Substitutions in a minibinder against an Actinomycetes HEAT repeat protein

The target was a HEAT repeat domain-containing protein from Actinomycetes.

Target sequence: MELIFSLMRMPGVGRAAEPDEVLRHFGDSDGKALGVRLLRQSFESRERREVEAAVVVCFSFGISDDHIEPLLRLFYEDWHVKHEDVVTLLGRLKTNLAVDALYLATEWVPDYLDYDESRALATKAIWGLGEIAGPEAEQALTRALDSDCEIVREGAQAQLERRRRK

Starting minibinder sequence: MKEKEIKEIKKILDEIMDDKDYEKNIKKYAKKIAELMKKFGDPDAVKHEINDLNPGFDWIKDLLKMAKELYKKLKKQ

Modelled complex:
Amino acid sequence: MELIFSLMRMPGVGRAAEPDEVLRHFGDSDGKALGVRLLRQSFESRERREVEAAVVVCFSFGISDDHIEPLLRLFYEDWHVKHEDVVTLLGRLKTNLAVDALYLATEWVPDYLDYDESRALATKAIWGLGEIAGPEAEQALTRALDSDCEIVREGAQAQLERRRRK
Amino acid sequence: MKEKEIKEIKKILDEIMDDKDYEKNIKKYAKKIAELMKKFGDPDAVKHEINDLNPGFDWIKDLLKMAKELYKKLKKQ
């Protein structure tokens, strides 16, 4: 687990570990498959640190449609602290399967994010919705125009405008 | 975002990664990012690109919050 966190880049700390070094350590030939496995293992163990490690691997090695189901399962769990990363990863997949979760993220404030007046979880979800093609994501953005939160309303309006420009 | 605009953002991020005194200099970098937000006319696109290049860690959240606050002051002056 500690080797996985060496993939993270931090200001002034030095170089992160190389992705191939991590693969050699775990004996895996496929970093995307490693990410899927770690996401699933973290859900079963219910350990916050395992979710943290899994998302680092997902960002470092990339994701595919195989990641959709385990990311969605983790999104609805309230015992970890990586919802912003899960939302970011779901947004990168650009899948209509994530629309309902991304919309919920515009309204839901997990307790550990209560401090965040900038609503980073919601704004990341709104950006993700904006990048998903089709009427379901557009309908979700339209619903967000009625949010009690000005940040959410403004973000949704901006994404609807960006979608019309293509 | 345009490729050229992304390169300007990456240049600032590279300076940050090399700065062993980052925490003393966070305001300097926030000002540079706020200036890019003004230059490109789309602060949320700049924020998204920075988040995409540096996924999900606390140090980037403080930087972006400060940059957005500085951007709002620049637009009101």

Binding was never measured, and all the structures and effects described here were computational predictions.

M17Y/Y22E/F57M was predicted to be neutral for binding relative to the starting design, which remained the baseline. In the binder's first helix, Tyr17 lay against target Arg9, Met10 and Pro11 as methionine had, keeping the main-chain hydrogen bond to target Gly12. Glu22, in helix 2, still met target Pro11. The binder's loop residue 57 reached target Arg9 as well as Met8, while its Trp59 lost contact with target Met10. This patch appeared to tolerate some change, although opposing effects could have cancelled.

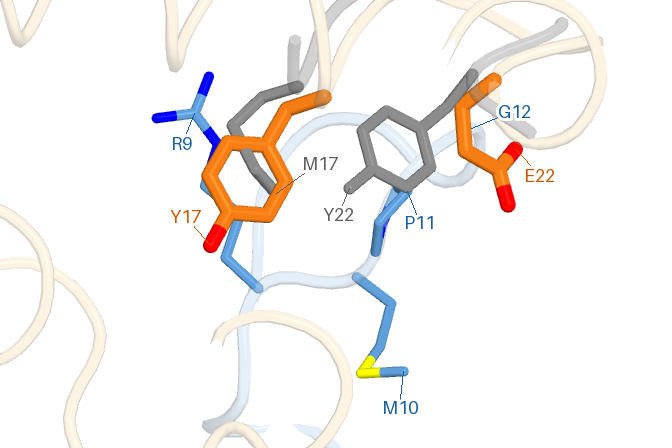
M17Y and Y22E beside target Arg9, Met10, Pro11 and Gly12, with old side chains in gray, new ones in orange and target residues in blue. Dashes in these pictures mark polar contacts in a single prediction; a bond that most other predictions lack is treated as absent in the text.

Once F57Q was introduced, the design became a tighter binder in the prediction. The loop phenylalanine had rested on target Met8, whereas glutamine only grazed Met8, Arg9 and Met10. The contacts did not explain the gain, though a polar side chain may have suited a partly exposed site better than an aromatic ring. This variant became the baseline.

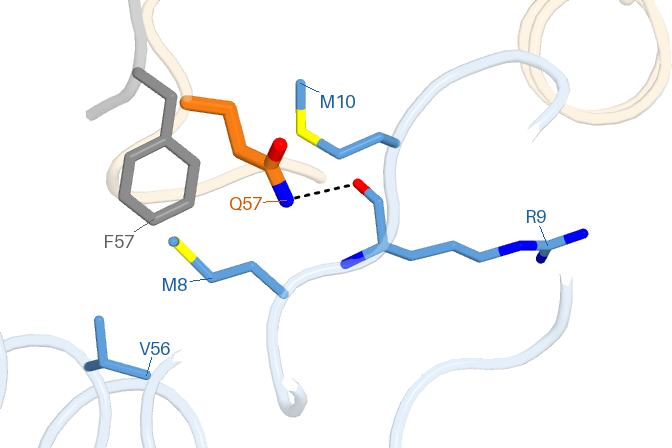
F57Q near target Met8, Arg9, Met10 and Val56.

Swapping in A45Y/P55L/G56L left a far weaker predicted binder, and the baseline stood. Binder Ala45, in helix 3, had been at the fringe of target Trp127 and Arg162. In the following loop, Pro55 had leaned on target Phe59, and Gly56 had skimmed target Met8, Phe59 and Asp85. The variant could not be placed reliably on the target. Added bulk or an altered loop shape could have been responsible, but no single substitution could be blamed.

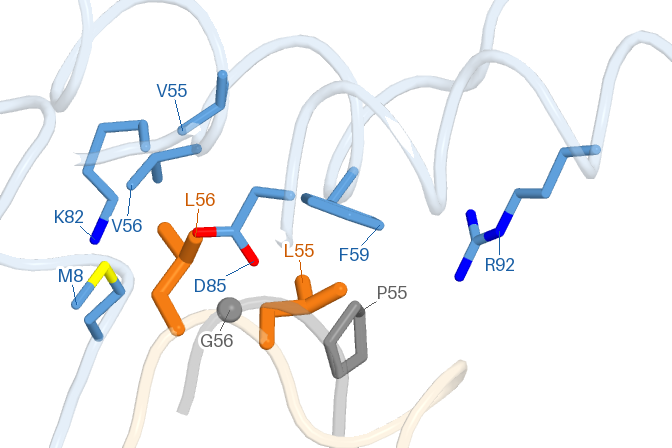
G56L and P55L among target residues including Met8, Phe59, Asp85 and Arg92.

G41D/H48N/Q57F was computed to be strongly unfavorable for binding and was dropped. His48, in binder helix 3, had both packed against target Trp127 and hydrogen-bonded to it, while the binder's loop residue Gly41 had no lasting partner. With no dependable binding mode, the new contacts were unknown. The shorter asparagine may have fallen short of Trp127, but the variant also undid the helpful Gln57 and replaced a flexible glycine.

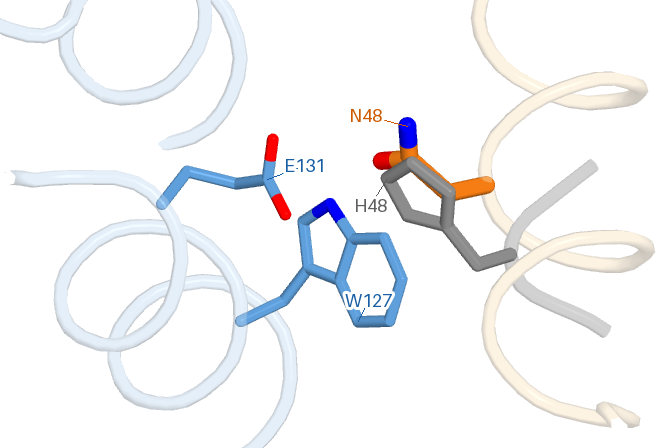
H48N beside target Trp127 and Glu131.

With D42N/H48R introduced, the modelled binder became much weaker, and neither substitution was kept. The binder's loop residue Asp42 had formed a salt bridge with target Arg162, which neutral asparagine could not reproduce. Arginine at 48 put a long, charged chain where a compact ring had met target Trp127. Either change might have unsettled this region, but the predicted complex was too uncertain to show how.

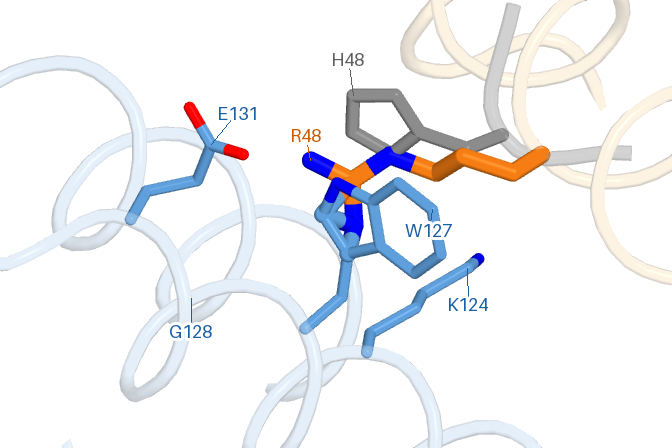
H48R with target Lys124, Trp127, Gly128 and Glu131.

Swapping in H48L/G56K was predicted to leave a far poorer binder, so the baseline was unchanged. Again no trustworthy placement emerged. Leucine's side chain could not supply the hydrogen bond from binder His48 to target Trp127, and lysine may have crowded the loop where Gly56 had approached target Phe59 and Asp85.

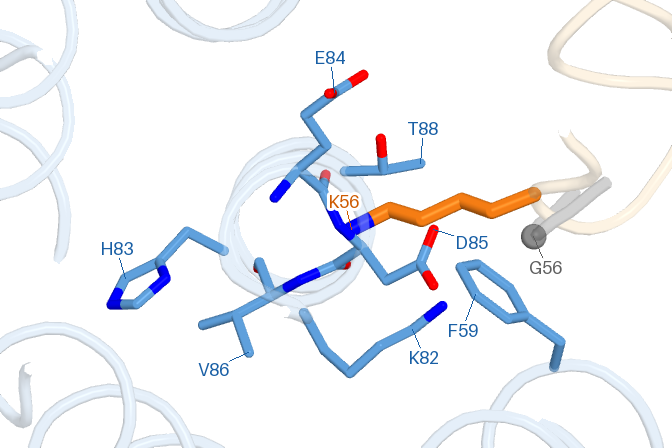
G56K, laid onto the earlier design's pose, near target Phe59, Lys82, Glu84 and Asp85.

G56P alone was unfavorable for predicted binding and was set aside. Proline sat against target Asp85, which the binder's glycine had only brushed, so closer contact did not mean a better design. The loop may have needed a backbone conformation that proline's ring forbids, or a nonpolar ring may have been a poor neighbor for the carboxylate.

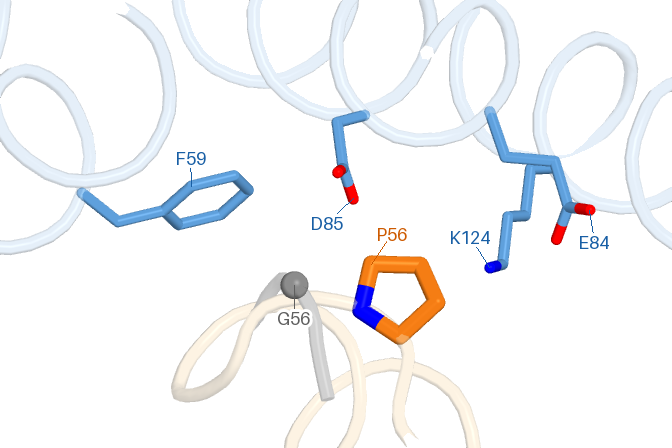
G56P with target Phe59, Glu84, Asp85 and Lys124.

Once M17D/D42Y/W59A was introduced, computed binding became far weaker, and the variant was discarded. Binder Met17 and Trp59, the latter in helix 4, had together covered the target loop from Arg9 to Pro11, and binder Asp42 had paired with target Arg162. No convincing complex was obtained. Removing hydrophobic cover and a charge pair together probably cost too much, though their shares could not be separated.

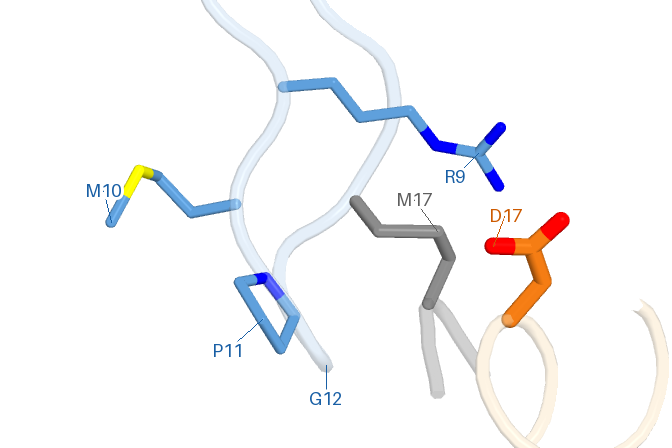
M17D, laid onto the earlier design's pose, beside target Arg9, Met10, Pro11 and Gly12.

Swapping in D18E/K47I/N54Y gave a stronger predicted binder, and all three were carried forward. Glu18 in binder helix 1 and Tyr54 in the loop made glancing contact with target Gly12 and Arg9, respectively, where their predecessors had made nothing persistent. Ile47, in helix 3, gave up the lysine's faint contact with target Thr123. The longer side chains at 18 and 54 may have extended the rim of the interface, but such light contacts explained little.

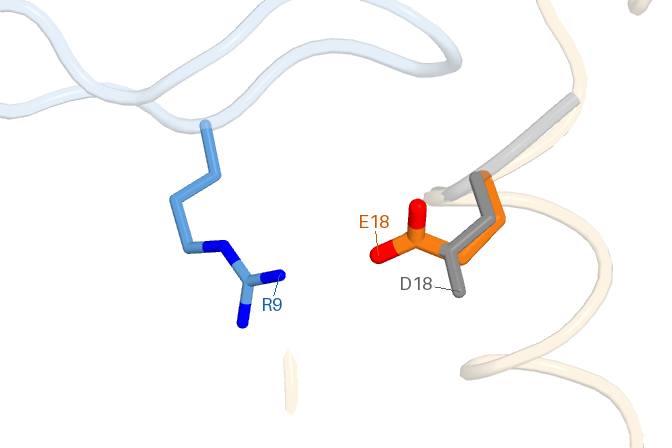
D18E near target Arg9.

D52E/I60V/E69K was predicted to favor binding and became the next baseline. In binder helix 3, Glu52 kept the salt bridge to target Arg92 but lost the aspartate's backbone hydrogen bond. In helix 4, position 60 stayed out of contact, while Lys69 came just within reach of target Glu117, plausibly a better neighbor for lysine than for glutamate. Elsewhere, binder Asp44 settled against target Thr123 and Trp127, binder Asp58 paired with target Lys82, and binder Lys61 lost its bridge to target Glu84. The benefit may have come from this wider adjustment.

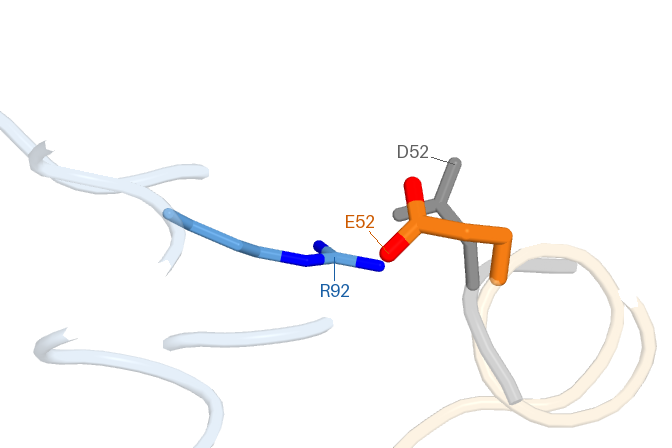
D52E beside target Arg92.

After D19F/K65L was introduced, the design became a weaker binder in the model and was not retained. Lys65, in binder helix 4, had bridged to target Glu84 and Asp116, hydrogen-bonded to Tyr115 and lain against Asp116 and Ala120. Leucine, lacking the charged amine, merely skirted target Tyr115, Asp116 and Ser118. Binder Lys61 took over the salt bridges, but Asp44 came away from target Thr123 and Trp127. Since the binder's loop position 19 grazed target Pro11 and Gly12 both before and after, losing Lys65 was the likelier cause.

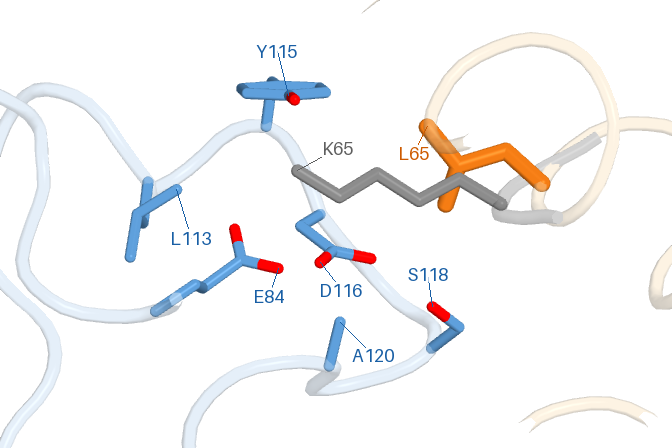
K65L among target Glu84, Tyr115, Asp116, Ser118 and Ala120.

Swapping in P55M/K65H/K68T left predicted binding much weaker, and the baseline held. Binder Met55 still lay on target Phe59, but His65 retained only a light touch on target Ser118. Thr68, a turn further along helix 4, lost the lysine's packing with target Ser118 and its hydrogen bond to Thr123. The bridge from binder Asp58 to target Lys82 also went, and new backbone hydrogen bonds elsewhere did not compensate. The shorter side chains had probably loosened helix 4, though replacing the loop proline could have contributed.

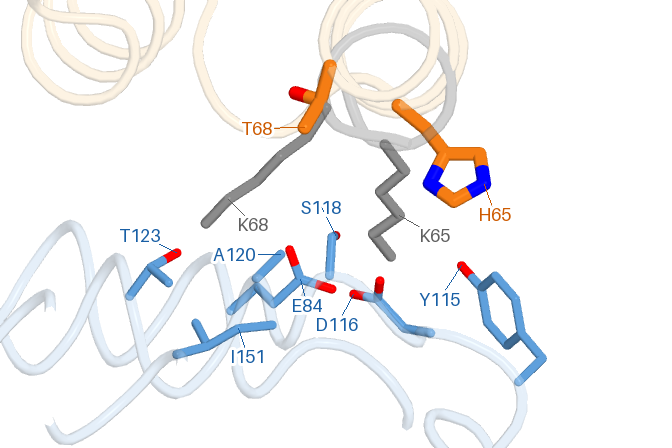
K65H and K68T with target residues including Glu84, Asp116, Ser118 and Thr123.

H48V was computed to be unfavorable for binding and was not adopted. Valine still packed against target Trp127 but could not make the histidine's hydrogen bond. This variant isolated binder position 48 and suggested that nonpolar contact alone was not enough. The earlier variants carrying polar Asn48 or Arg48 hinted that histidine's shape mattered too, although they contained other substitutions.

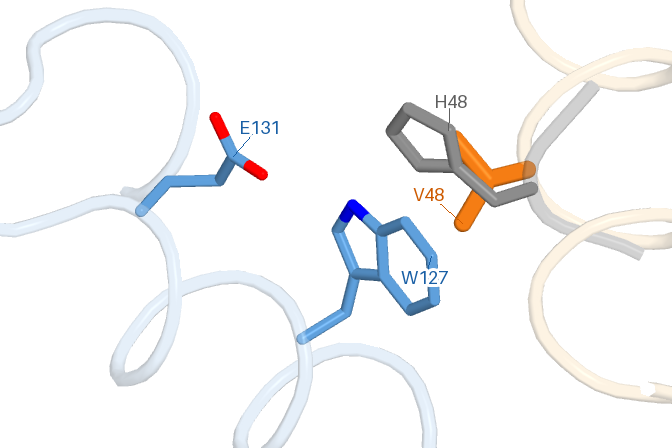
H48V beside target Trp127 and Glu131.

Once I16L/M17Q/K72S was in place, the binder was expected to be weaker, so the baseline remained. In binder helix 1, Leu16 preserved the contact with target Pro11. Gln17 kept the main-chain bond to target Gly12 but no longer packed against Arg9, Met10 and Pro11, as both methionine and tyrosine had. Ser72, in helix 4, lost a marginal contact with target Ile151, and binder Asp44 and Asp58 also lost their partners. The missing packing at 17 was a plausible cause, though it was not tested alone.

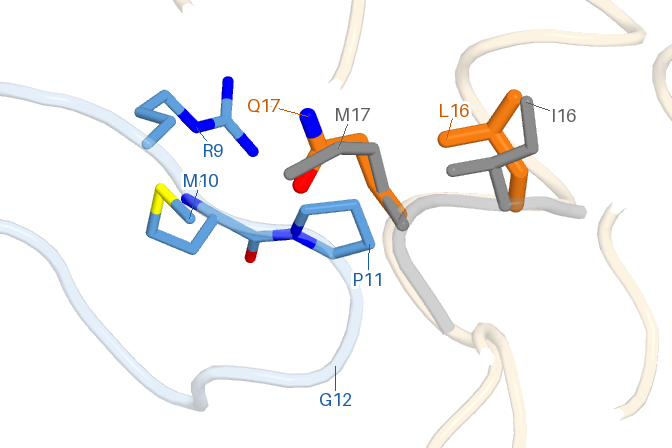
M17Q and I16L beside target Arg9, Met10, Pro11 and Gly12.

Swapping in E52R/K72R made a stronger predicted binder, which became the baseline. Where binder Lys72 had hardly reached target Ile151, arginine lay against it and formed salt bridges with target Glu150 and Glu154. Its long side chain and broad guanidinium group suited acids a helical turn apart. Binder Arg52, meanwhile, gave up the bridge to target Arg92 and only brushed that residue. The bridge was evidently dispensable here, and Arg72 was the more likely source of the gain.

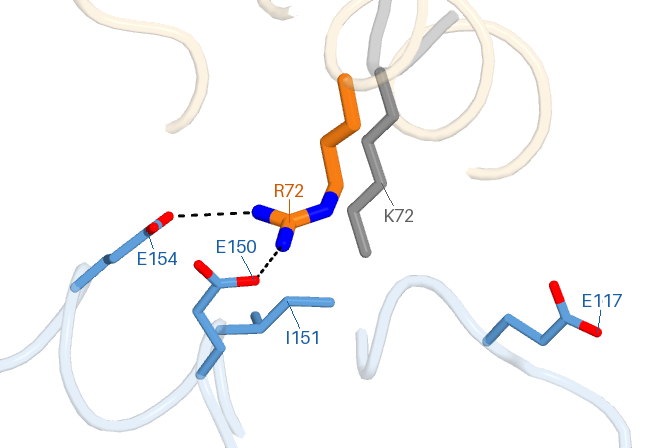
K72R with target Glu117, Glu150, Ile151 and Glu154.

A45S/K61I/K65T was predicted to be highly unfavorable for binding and was dropped. Binder Lys61 had rested on target Glu84 and paired with Asp85, while Lys65 had engaged target Glu84, Tyr115 and Asp116. Neither replacement held a steady contact, and binder Ser45 only grazed target Trp127, where alanine had by then been packing. Binder Asp58, Lys68 and Arg72 lost contacts too. Any relief from removing Lys61's charge beside target Lys82 seemed to be outweighed by losses along helix 4.

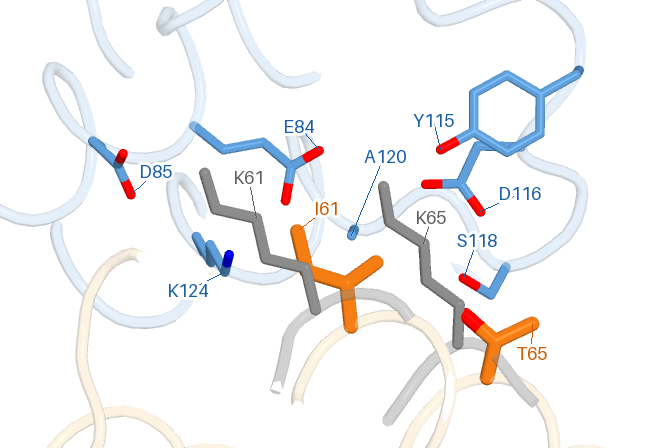
K65T and K61I among target residues including Glu84, Asp85, Tyr115 and Asp116.

The best design overall was the one that had gained E52R/K72R. It differed from the start by D18E/K47I/D52R/N54Y/F57Q/I60V/E69K/K72R and was predicted to be a far better binder.

Final sequence: MKEKEIKEIKKILDEIMEDKDYEKNIKKYAKKIAELMKKFGDPDAVIHEINRLYPGQDWVKDLLKMAKKLYRKLKKQ

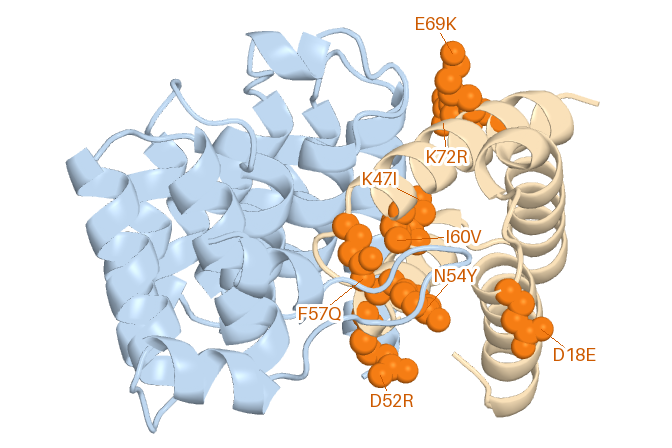
The whole final complex, with the target in pale blue, the binder in pale orange and side chains that differ from the start as orange spheres.

Taken together, the predictions favored long, positively charged side chains along binder helix 4, facing the target's acids: Lys61 at Asp85, Lys65 at Glu84 and Asp116, Lys69 at Glu117, Arg72 at Glu150 and Glu154, and Lys75 at Glu154. Binder Lys68 added a hydrogen bond to target Thr123, while binder Asp42 and Asp58 answered target Arg162 and Lys82. The target loop around Pro11 was best served by large hydrophobic or aromatic side chains, supplied by binder Ile16, Met17, Tyr22 and Trp59. Target Trp127 favored histidine at binder position 48, for both packing and hydrogen bonding, and the binder loop near target Phe59 did best with Pro55, Gly56 and Gln57.

The clearest things to avoid, from single substitutions in the binder, were valine at 48, proline at 56 and phenylalanine in place of Gln57. With less certainty, the combined variants argued against short or uncharged replacements for Lys61, Lys65 and Lys68, aspartate or glutamine at 17, bulk at 45 or 56, and the loss of Asp42 or Trp59.